# Sequence changes in a minibinder against a *Synechococcus lacustris* STAS domain-containing protein

The target was a STAS domain-containing protein from *Synechococcus lacustris*.

Target sequence: LKSFKLYCPMRITKGGHQEWQIVFIEGAVDSKTSSELRAFLDIEVSHEMPVALELSKVPFMSSAGLRTLLLLHQKTKNAGTQLALVGMVNEIIETMRITGFLQHFTLIDSVELLPST

Starting binder sequence: SEIKEMAEDILENAKDDEEIKEQLEEEMKEMNEDEKDEVFEVVFQKGKKEKRYYKIILDVPLSQ

Here is the predicted structure of the unmutated complex.
């Protein structure tokens, strides 16, 4: 099982912190799991309230994952609310930096640092 | 794939970023989300390789 597993299942749970919805994501966000993440965000998350994605347990994000973040960013922006990316690992941050994605997003180190709205 | 090949051709042959955006948006009109992800991948990988920001990634999400 260990040596033949081509992917780790992604886990998604939802919590809260003050007015923020916190979506906790664990595991790789690849082309396949991005579809699962999009479905969860569409069904379980209000885009009219502040949303934080807690990503400290996400070691890898494909371009489809990054596109998912952009789609969420647009939805929250259109609704006049906020999106924060929490605990993102440096490897993903650097990829976002070189491609110009980083300027769209608010990056925060931990949930405790989320601002009051 | 045909979608990736089309996106690569547009990126190589269009004269500027605005033409890239126009041509990709035209091709994507009838695409489903998986197909749009394929286009995004091509644009993203080229941007990563060139260390360059492409407007289509930032100004208009590739989904409507």
């Amino acid at each position: 099982l260990k040596s033949f597993k081509l992917y780790c299942p992604m886990r998604i749970t939802k919590g809260g912190h003050q007015e923020w919805q916190i979506v906790f994501i664990e595991g790789a966000v690849d082309s396949k799991t991005s579809s699962e993440l999009r479905a969860f965000l569409d069904i379980e998350v209000s885009h009219e309230m502040p949303v934080a994605l807690e990503l400290s347990k996400v070691p890898f994000m494909s371009s489809a994952g990054l596109r998912t973040l952009l789609l969420l960013h647009q939805k929250t922006k259109n609704a006049g609310t906020q999106l924060a990316l929490v605990g993102m690992v440096n490897e993903i941050i650097e990829t976002m930096r070189i491609t110009g994605f980083l300027q769209h997003f608010t990056l925060i180190d931990s949930v405790e640092l989320l601002p009051s709205t | 794939s045909e979608i990736k090949e089309m996106a690569e051709d547009i990126l190589e042959n269009a004269k500027d970023d605005e033409e890239i955006k126009e041509q990709l948006e035209e091709e994507m009109k009838e695409m489903n989300e998986d197909e749009k992800d394929e286009v995004f991948e091509v644009v993203f990988q080229k941007g990563k390789k060139e260390k360059r920001y492409y407007k289509i990634i930032l100004d208009v999400p590739l989904s409507q």

All structures and outcomes were computed, not measured, with each effect inferred by comparing predicted interfaces.

## E33L/F44Y/K51V

E33L/F44Y/K51V was predicted to be severely damaging relative to the starting binder, which remained the parent sequence. Binder E33 had formed a salt bridge with target R67, F44 had rested against target S63, L66, T95 and T99, and K51 against target I98. Leucine cannot form that bridge, but the mutant could not be placed reliably, leaving the cause open.

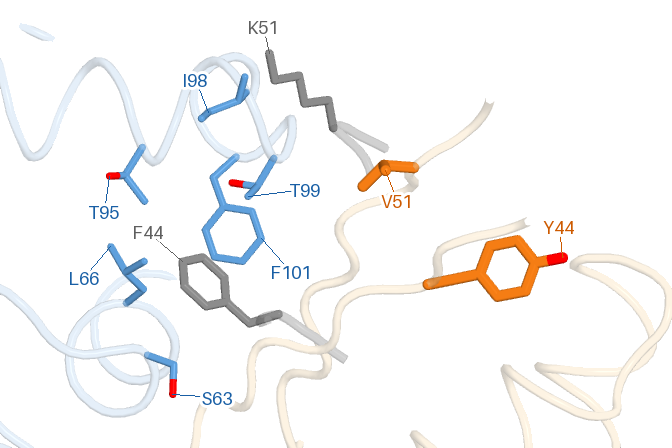
F44Y/K51V overlaid on the parent pose, with old side chains gray, new ones orange, and target residues, including L66, I98 and T99, blue. Each close-up shows one of several predicted models, with close polar atoms joined by dashes; some don't hold up in repeat predictions, and the text doesn't count them.

## E33D/F44Y

The prediction for E33D/F44Y was a damaging effect. In helix 3, binder D33 paired with target R38 as well as R67, but the more polar Y44 lost target T99. Binder P61 also left target Q74. These losses may have outweighed the added salt bridge.

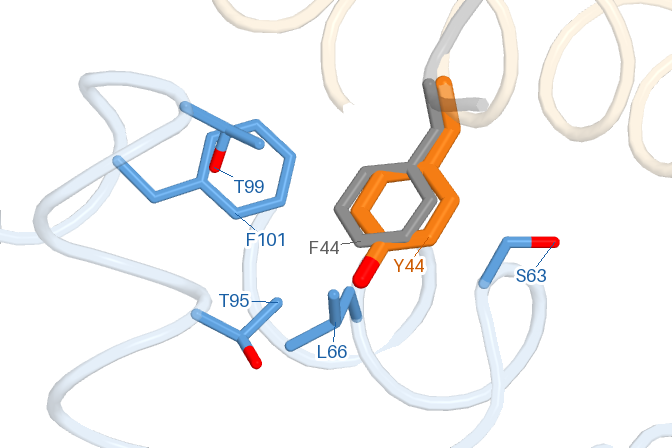
F44Y beside target S63, L66, T95, T99 and F101.

## Q23R/K51E

Q23R/K51E was predicted to be advantageous and became the parent sequence. Binder position 23, in helix 2, had no stable target contact before or after. In helix 4, E51 only grazed target I98, and P61 lost its packing against target Q74. The contacts did not explain the gain.

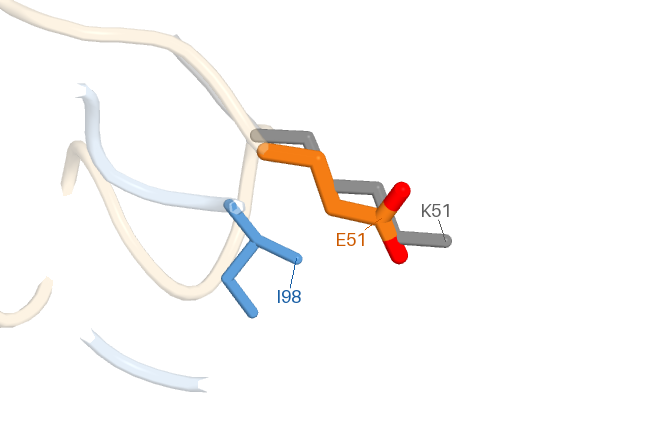
K51E beside target I98.

## D37S/L62Q

A severely damaging effect was predicted for D37S/L62Q, whose binding mode was uncertain. Binder D37, in helix 3, had bridged target R38 and R67, while L62 had lain against target Q74. Removing a negative charge from between two arginines was a plausible, though not isolated, cause.

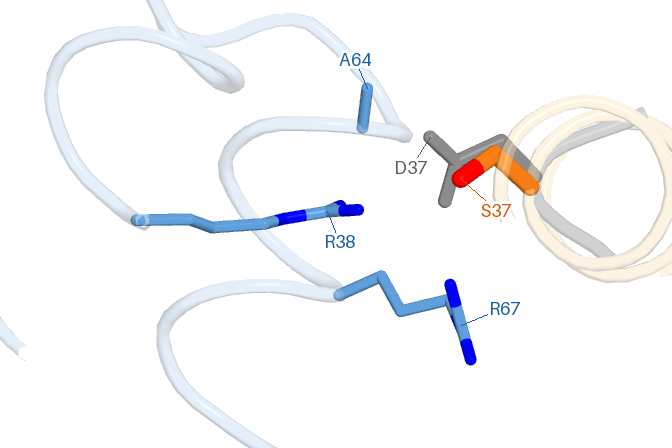
D37S overlaid on the parent pose near target R38, A64 and R67.

## D37E/E41I

D37E/E41I was predicted to be highly damaging and gave no dependable pose. Glutamate kept the charge facing the target arginines but lengthened the side chain, and isoleucine could not reproduce the hydrogen bond from binder E41 to target S63. Either could have mattered.

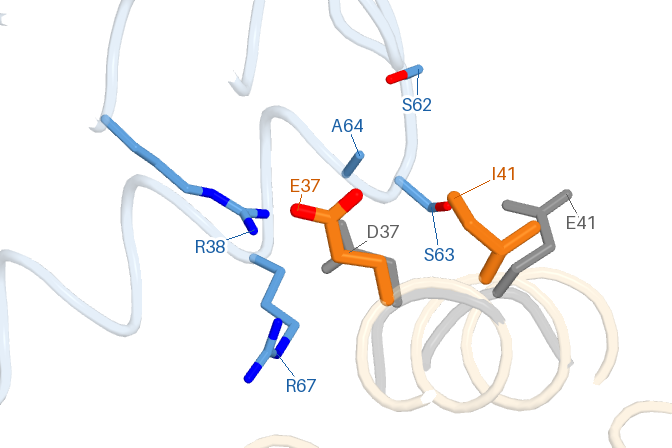
D37E/E41I overlaid on the parent pose near target R38, S63 and R67.

## E41D/R52V

Modelling classed E41D/R52V as damaging. The shorter binder D41 still hydrogen-bonded to target S63, whereas V52 gave up the arginine's faint contact with target I98 and T99. The binder shifted, and its K48 left target T99, so preserving the hydrogen bond was not sufficient.

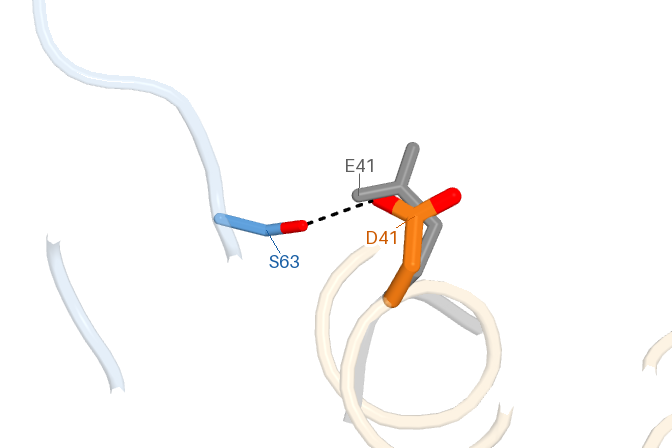
E41D beside target S63.

## E33D/Y54H/P61T

E33D/Y54H/P61T was predicted to be strongly advantageous, and all three changes entered the parent sequence. Binder D33 bridged both target R38 and R67. In helix 4, where Y54 had made no lasting contact, H54 hydrogen-bonded to the backbone of target I98 and lay against T99 and G100. Binder T61 packed against target L70, which proline had only brushed. Elsewhere, binder L62 gained a backbone hydrogen bond to target Q74, and K48 lost target T99. Since E33D had also appeared in a damaging mutant, its extra bridge did not guarantee a gain.

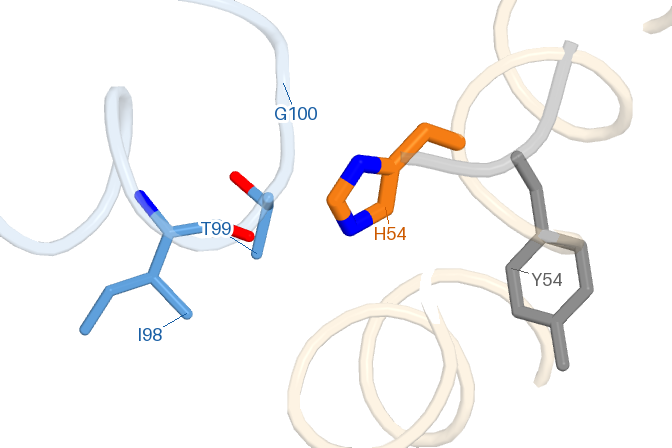
Y54H beside target I98, T99 and G100.

## K36E/D37F/H54L

For K36E/D37F/H54L, the predicted effect was severely damaging, with no reliable placement. K36E might have relieved repulsion from target R67, but D37F removed an acid serving both target arginines, and H54L removed the side chain that had hydrogen-bonded to target I98.

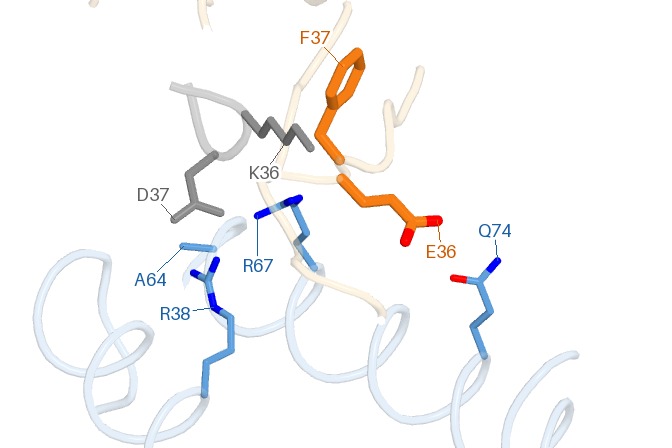
K36E/D37F overlaid on the parent pose near target R38, A64 and R67.

## F40D/I57W

F40D/I57W was predicted to be highly damaging, and its pose was unresolved. Binder F40 had sat among target S63, L66, R67, L70 and F101, with binder I57 also touching F101. Burying a charge in this largely nonpolar patch was probably costly, and tryptophan may have crowded it.

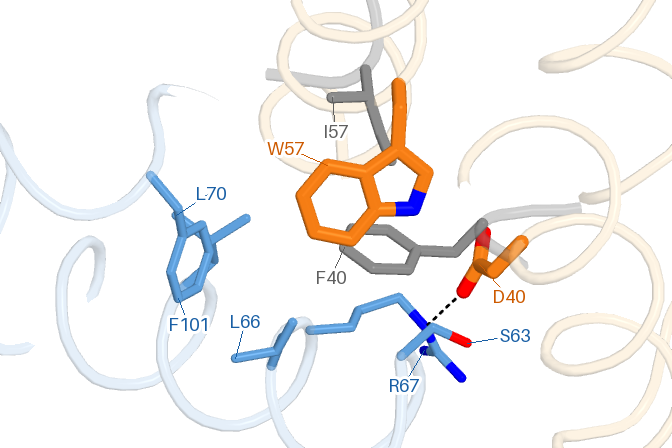
F40D/I57W near target L66, L70 and F101.

## D37P/H54Y

The D37P/H54Y mutant was predicted to be severely damaging and could not be positioned with confidence. Proline removed the charge facing target R38 and R67 and may have distorted binder helix 3. Position 54 reverted to tyrosine, which had earlier lacked stable target contacts.

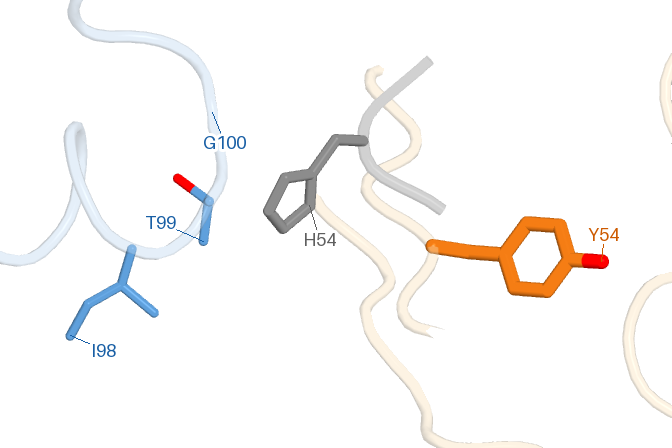
H54Y overlaid on the parent pose near target I98, T99 and G100.

## F40W/F44K/L62Y

Prediction marked F40W/F44K/L62Y as highly damaging, with no trustworthy pose. Both binder phenylalanines had contacted target L66 and F101, where added bulk and charge may have fitted poorly. The contribution of L62Y, near target Q74, could not be separated.

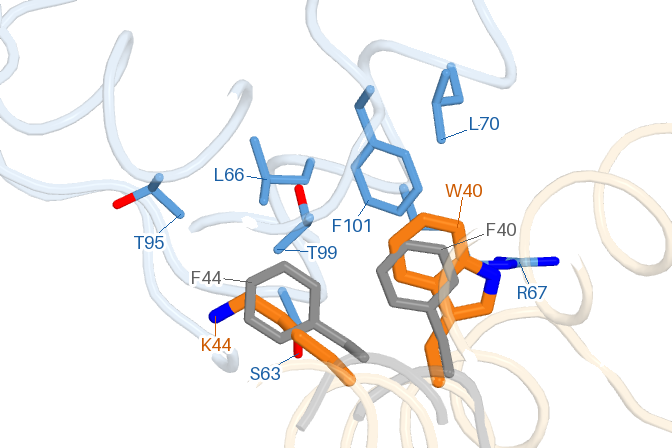
F40W/F44K near target L66, L70, T99 and F101.

## D34G/F44I/I57K

D34G/F44I/I57K was predicted to be strongly damaging. Binder I44 retained only target S63, losing L66, T95, T99 and F101. Binder K57 also lost target F101, and G34 gave up a marginal contact with target S35. Hydrogen bonds to target S63 and Q74 disappeared too. Reduced hydrophobic coverage probably contributed.

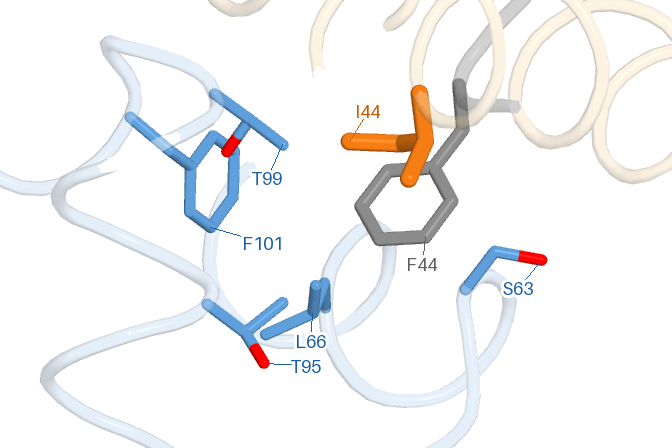
F44I near target S63, L66, T99 and F101.

## D34P/D37S

A severely damaging outcome was predicted for D34P/D37S, and the binder's position was uncertain. Its D34 had only skimmed target S35, although proline could have disturbed the backbone. Serine again removed the charge that had paired with target R38 and R67.

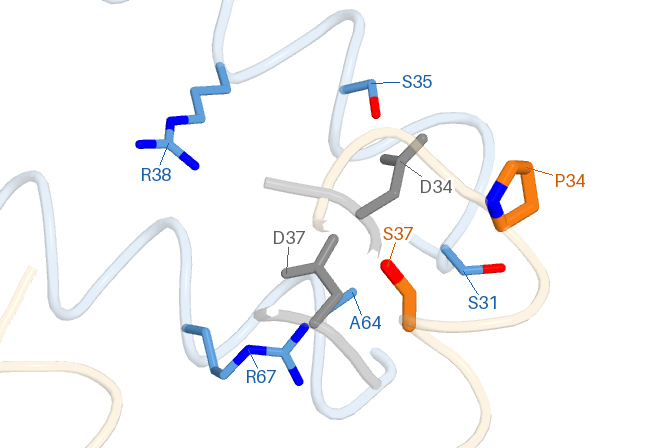
D34P/D37S near target S35, R38 and R67.

## F40V/E41Q

F40V/E41Q was predicted to be highly damaging. Binder V40 reached only target R67, and Q41 no longer hydrogen-bonded to target S63. Binder F44 and H54 also lost contacts, while D34 and T61 gained ones with target S35 and L71, respectively. Valine, though hydrophobic, appeared too small to replace the ring.

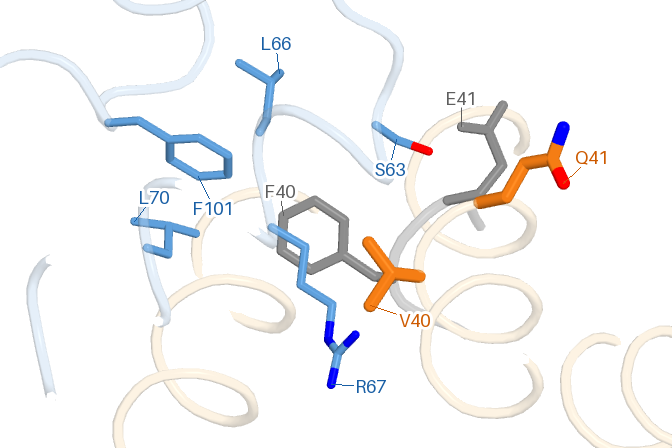
F40V/E41Q near target S63, L66, R67 and F101.

## M6V/L58I

M6V/L58I, predicted to be advantageous, became the parent sequence. Binder position 6, in helix 1, had no persistent target contact, and I58 met target L70, F101 and H104 as leucine had. Binder T61 gained target L71, and L62 gained target L70. However, binder F44 lost target T95, and H54 lost target G100 and its bond to I98. Closer packing near the binder's C-terminus may have helped, but neither change was tested alone.

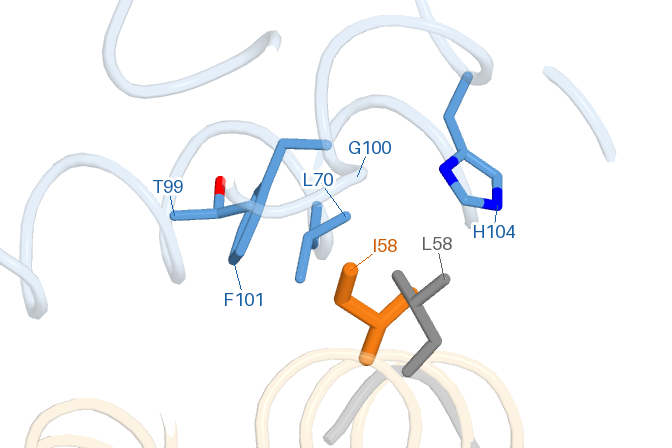
L58I beside target L70, F101 and H104.

## I58R/T61D/S63A

The binder changes I58R/T61D/S63A were predicted to be strongly damaging. R58 kept only target H104, D61 lost target L70 and L71, and A63 lost a faint contact with target Q74. Binder F40 and L62 also left target L70. Although some contacts around target T99 returned, charged side chains seemed ill suited to the leucine-rich surface.

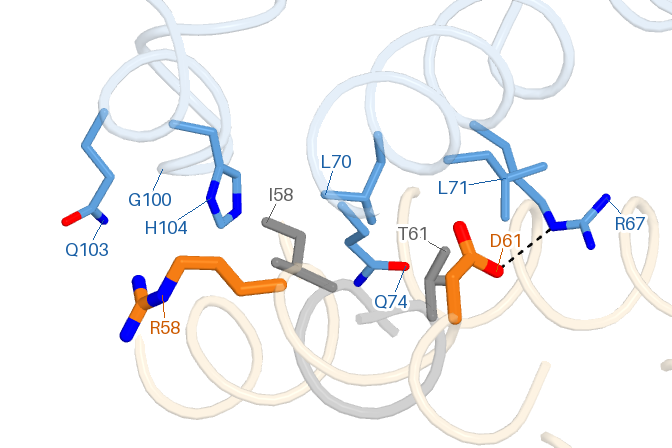
I58R/T61D near target L70, L71, Q74 and H104.

## E8D/T61Q/S63G

E8D/T61Q/S63G was predicted to be tolerated, with essentially no effect, and was not carried forward. Binder Q61 kept target L70 and exchanged L71 for a hydrogen bond to R67 and a backbone hydrogen bond to Q74. Binder D8 had no stable target contact, and G63 remained marginal. The polar gains may have balanced the lost packing.

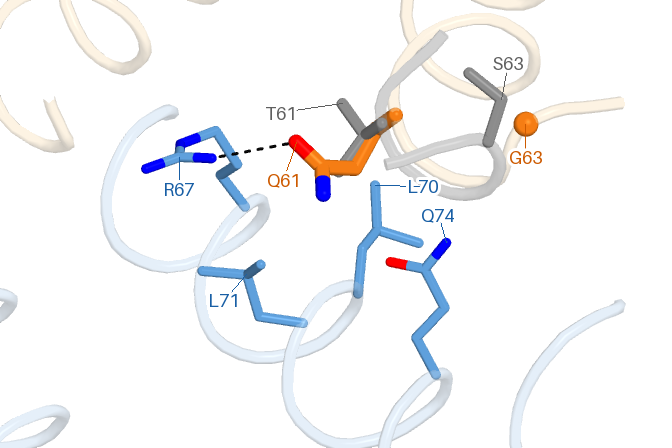
Binder T61Q/S63G near target R67, L70, L71 and Q74.

## M6V/Q23R/E33D/K51E/Y54H/L58I/P61T

The best design combined these changes, which together were predicted to be strongly advantageous over the start and gave a confidently modelled interface.

Final binder sequence: SEIKEVAEDILENAKDDEEIKERLEEEMKEMNDDEKDEVFEVVFQKGKKEERYHKIIIDVTLSQ

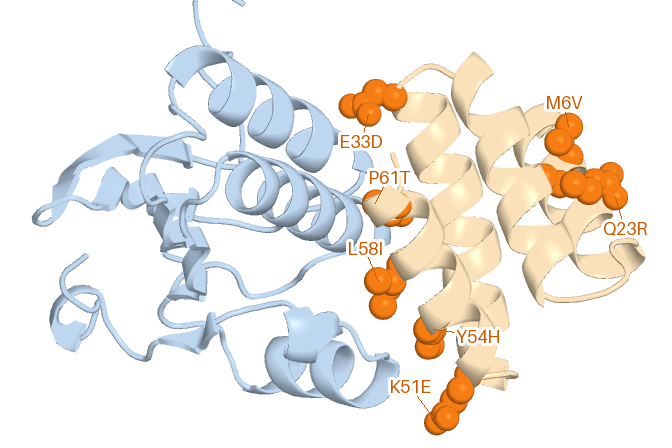
The final complex, with the target pale blue, the binder pale orange and changed side chains as orange spheres.

The predictions favored an interface carried by binder helices 3 and 4. On helix 3, short acids at 33 and 37 paired with target R38 and R67, E41 hydrogen-bonded to target S63, and phenylalanines at 40 and 44 covered target L66 and F101. On helix 4, histidine at 54 met target T99, while uncharged I58, T61 and L62 surrounded target L70. Glutamine also appeared acceptable at 61.

The predictions disfavored every mutant that replaced binder D37, F40, E41 or F44, and those placing charges at 57, 58 or 61. Because changes always came in groups, these preferences were inferences. Overall, they favored keeping acids beside the target's arginines and keeping charge away from its adjacent hydrophobic patch.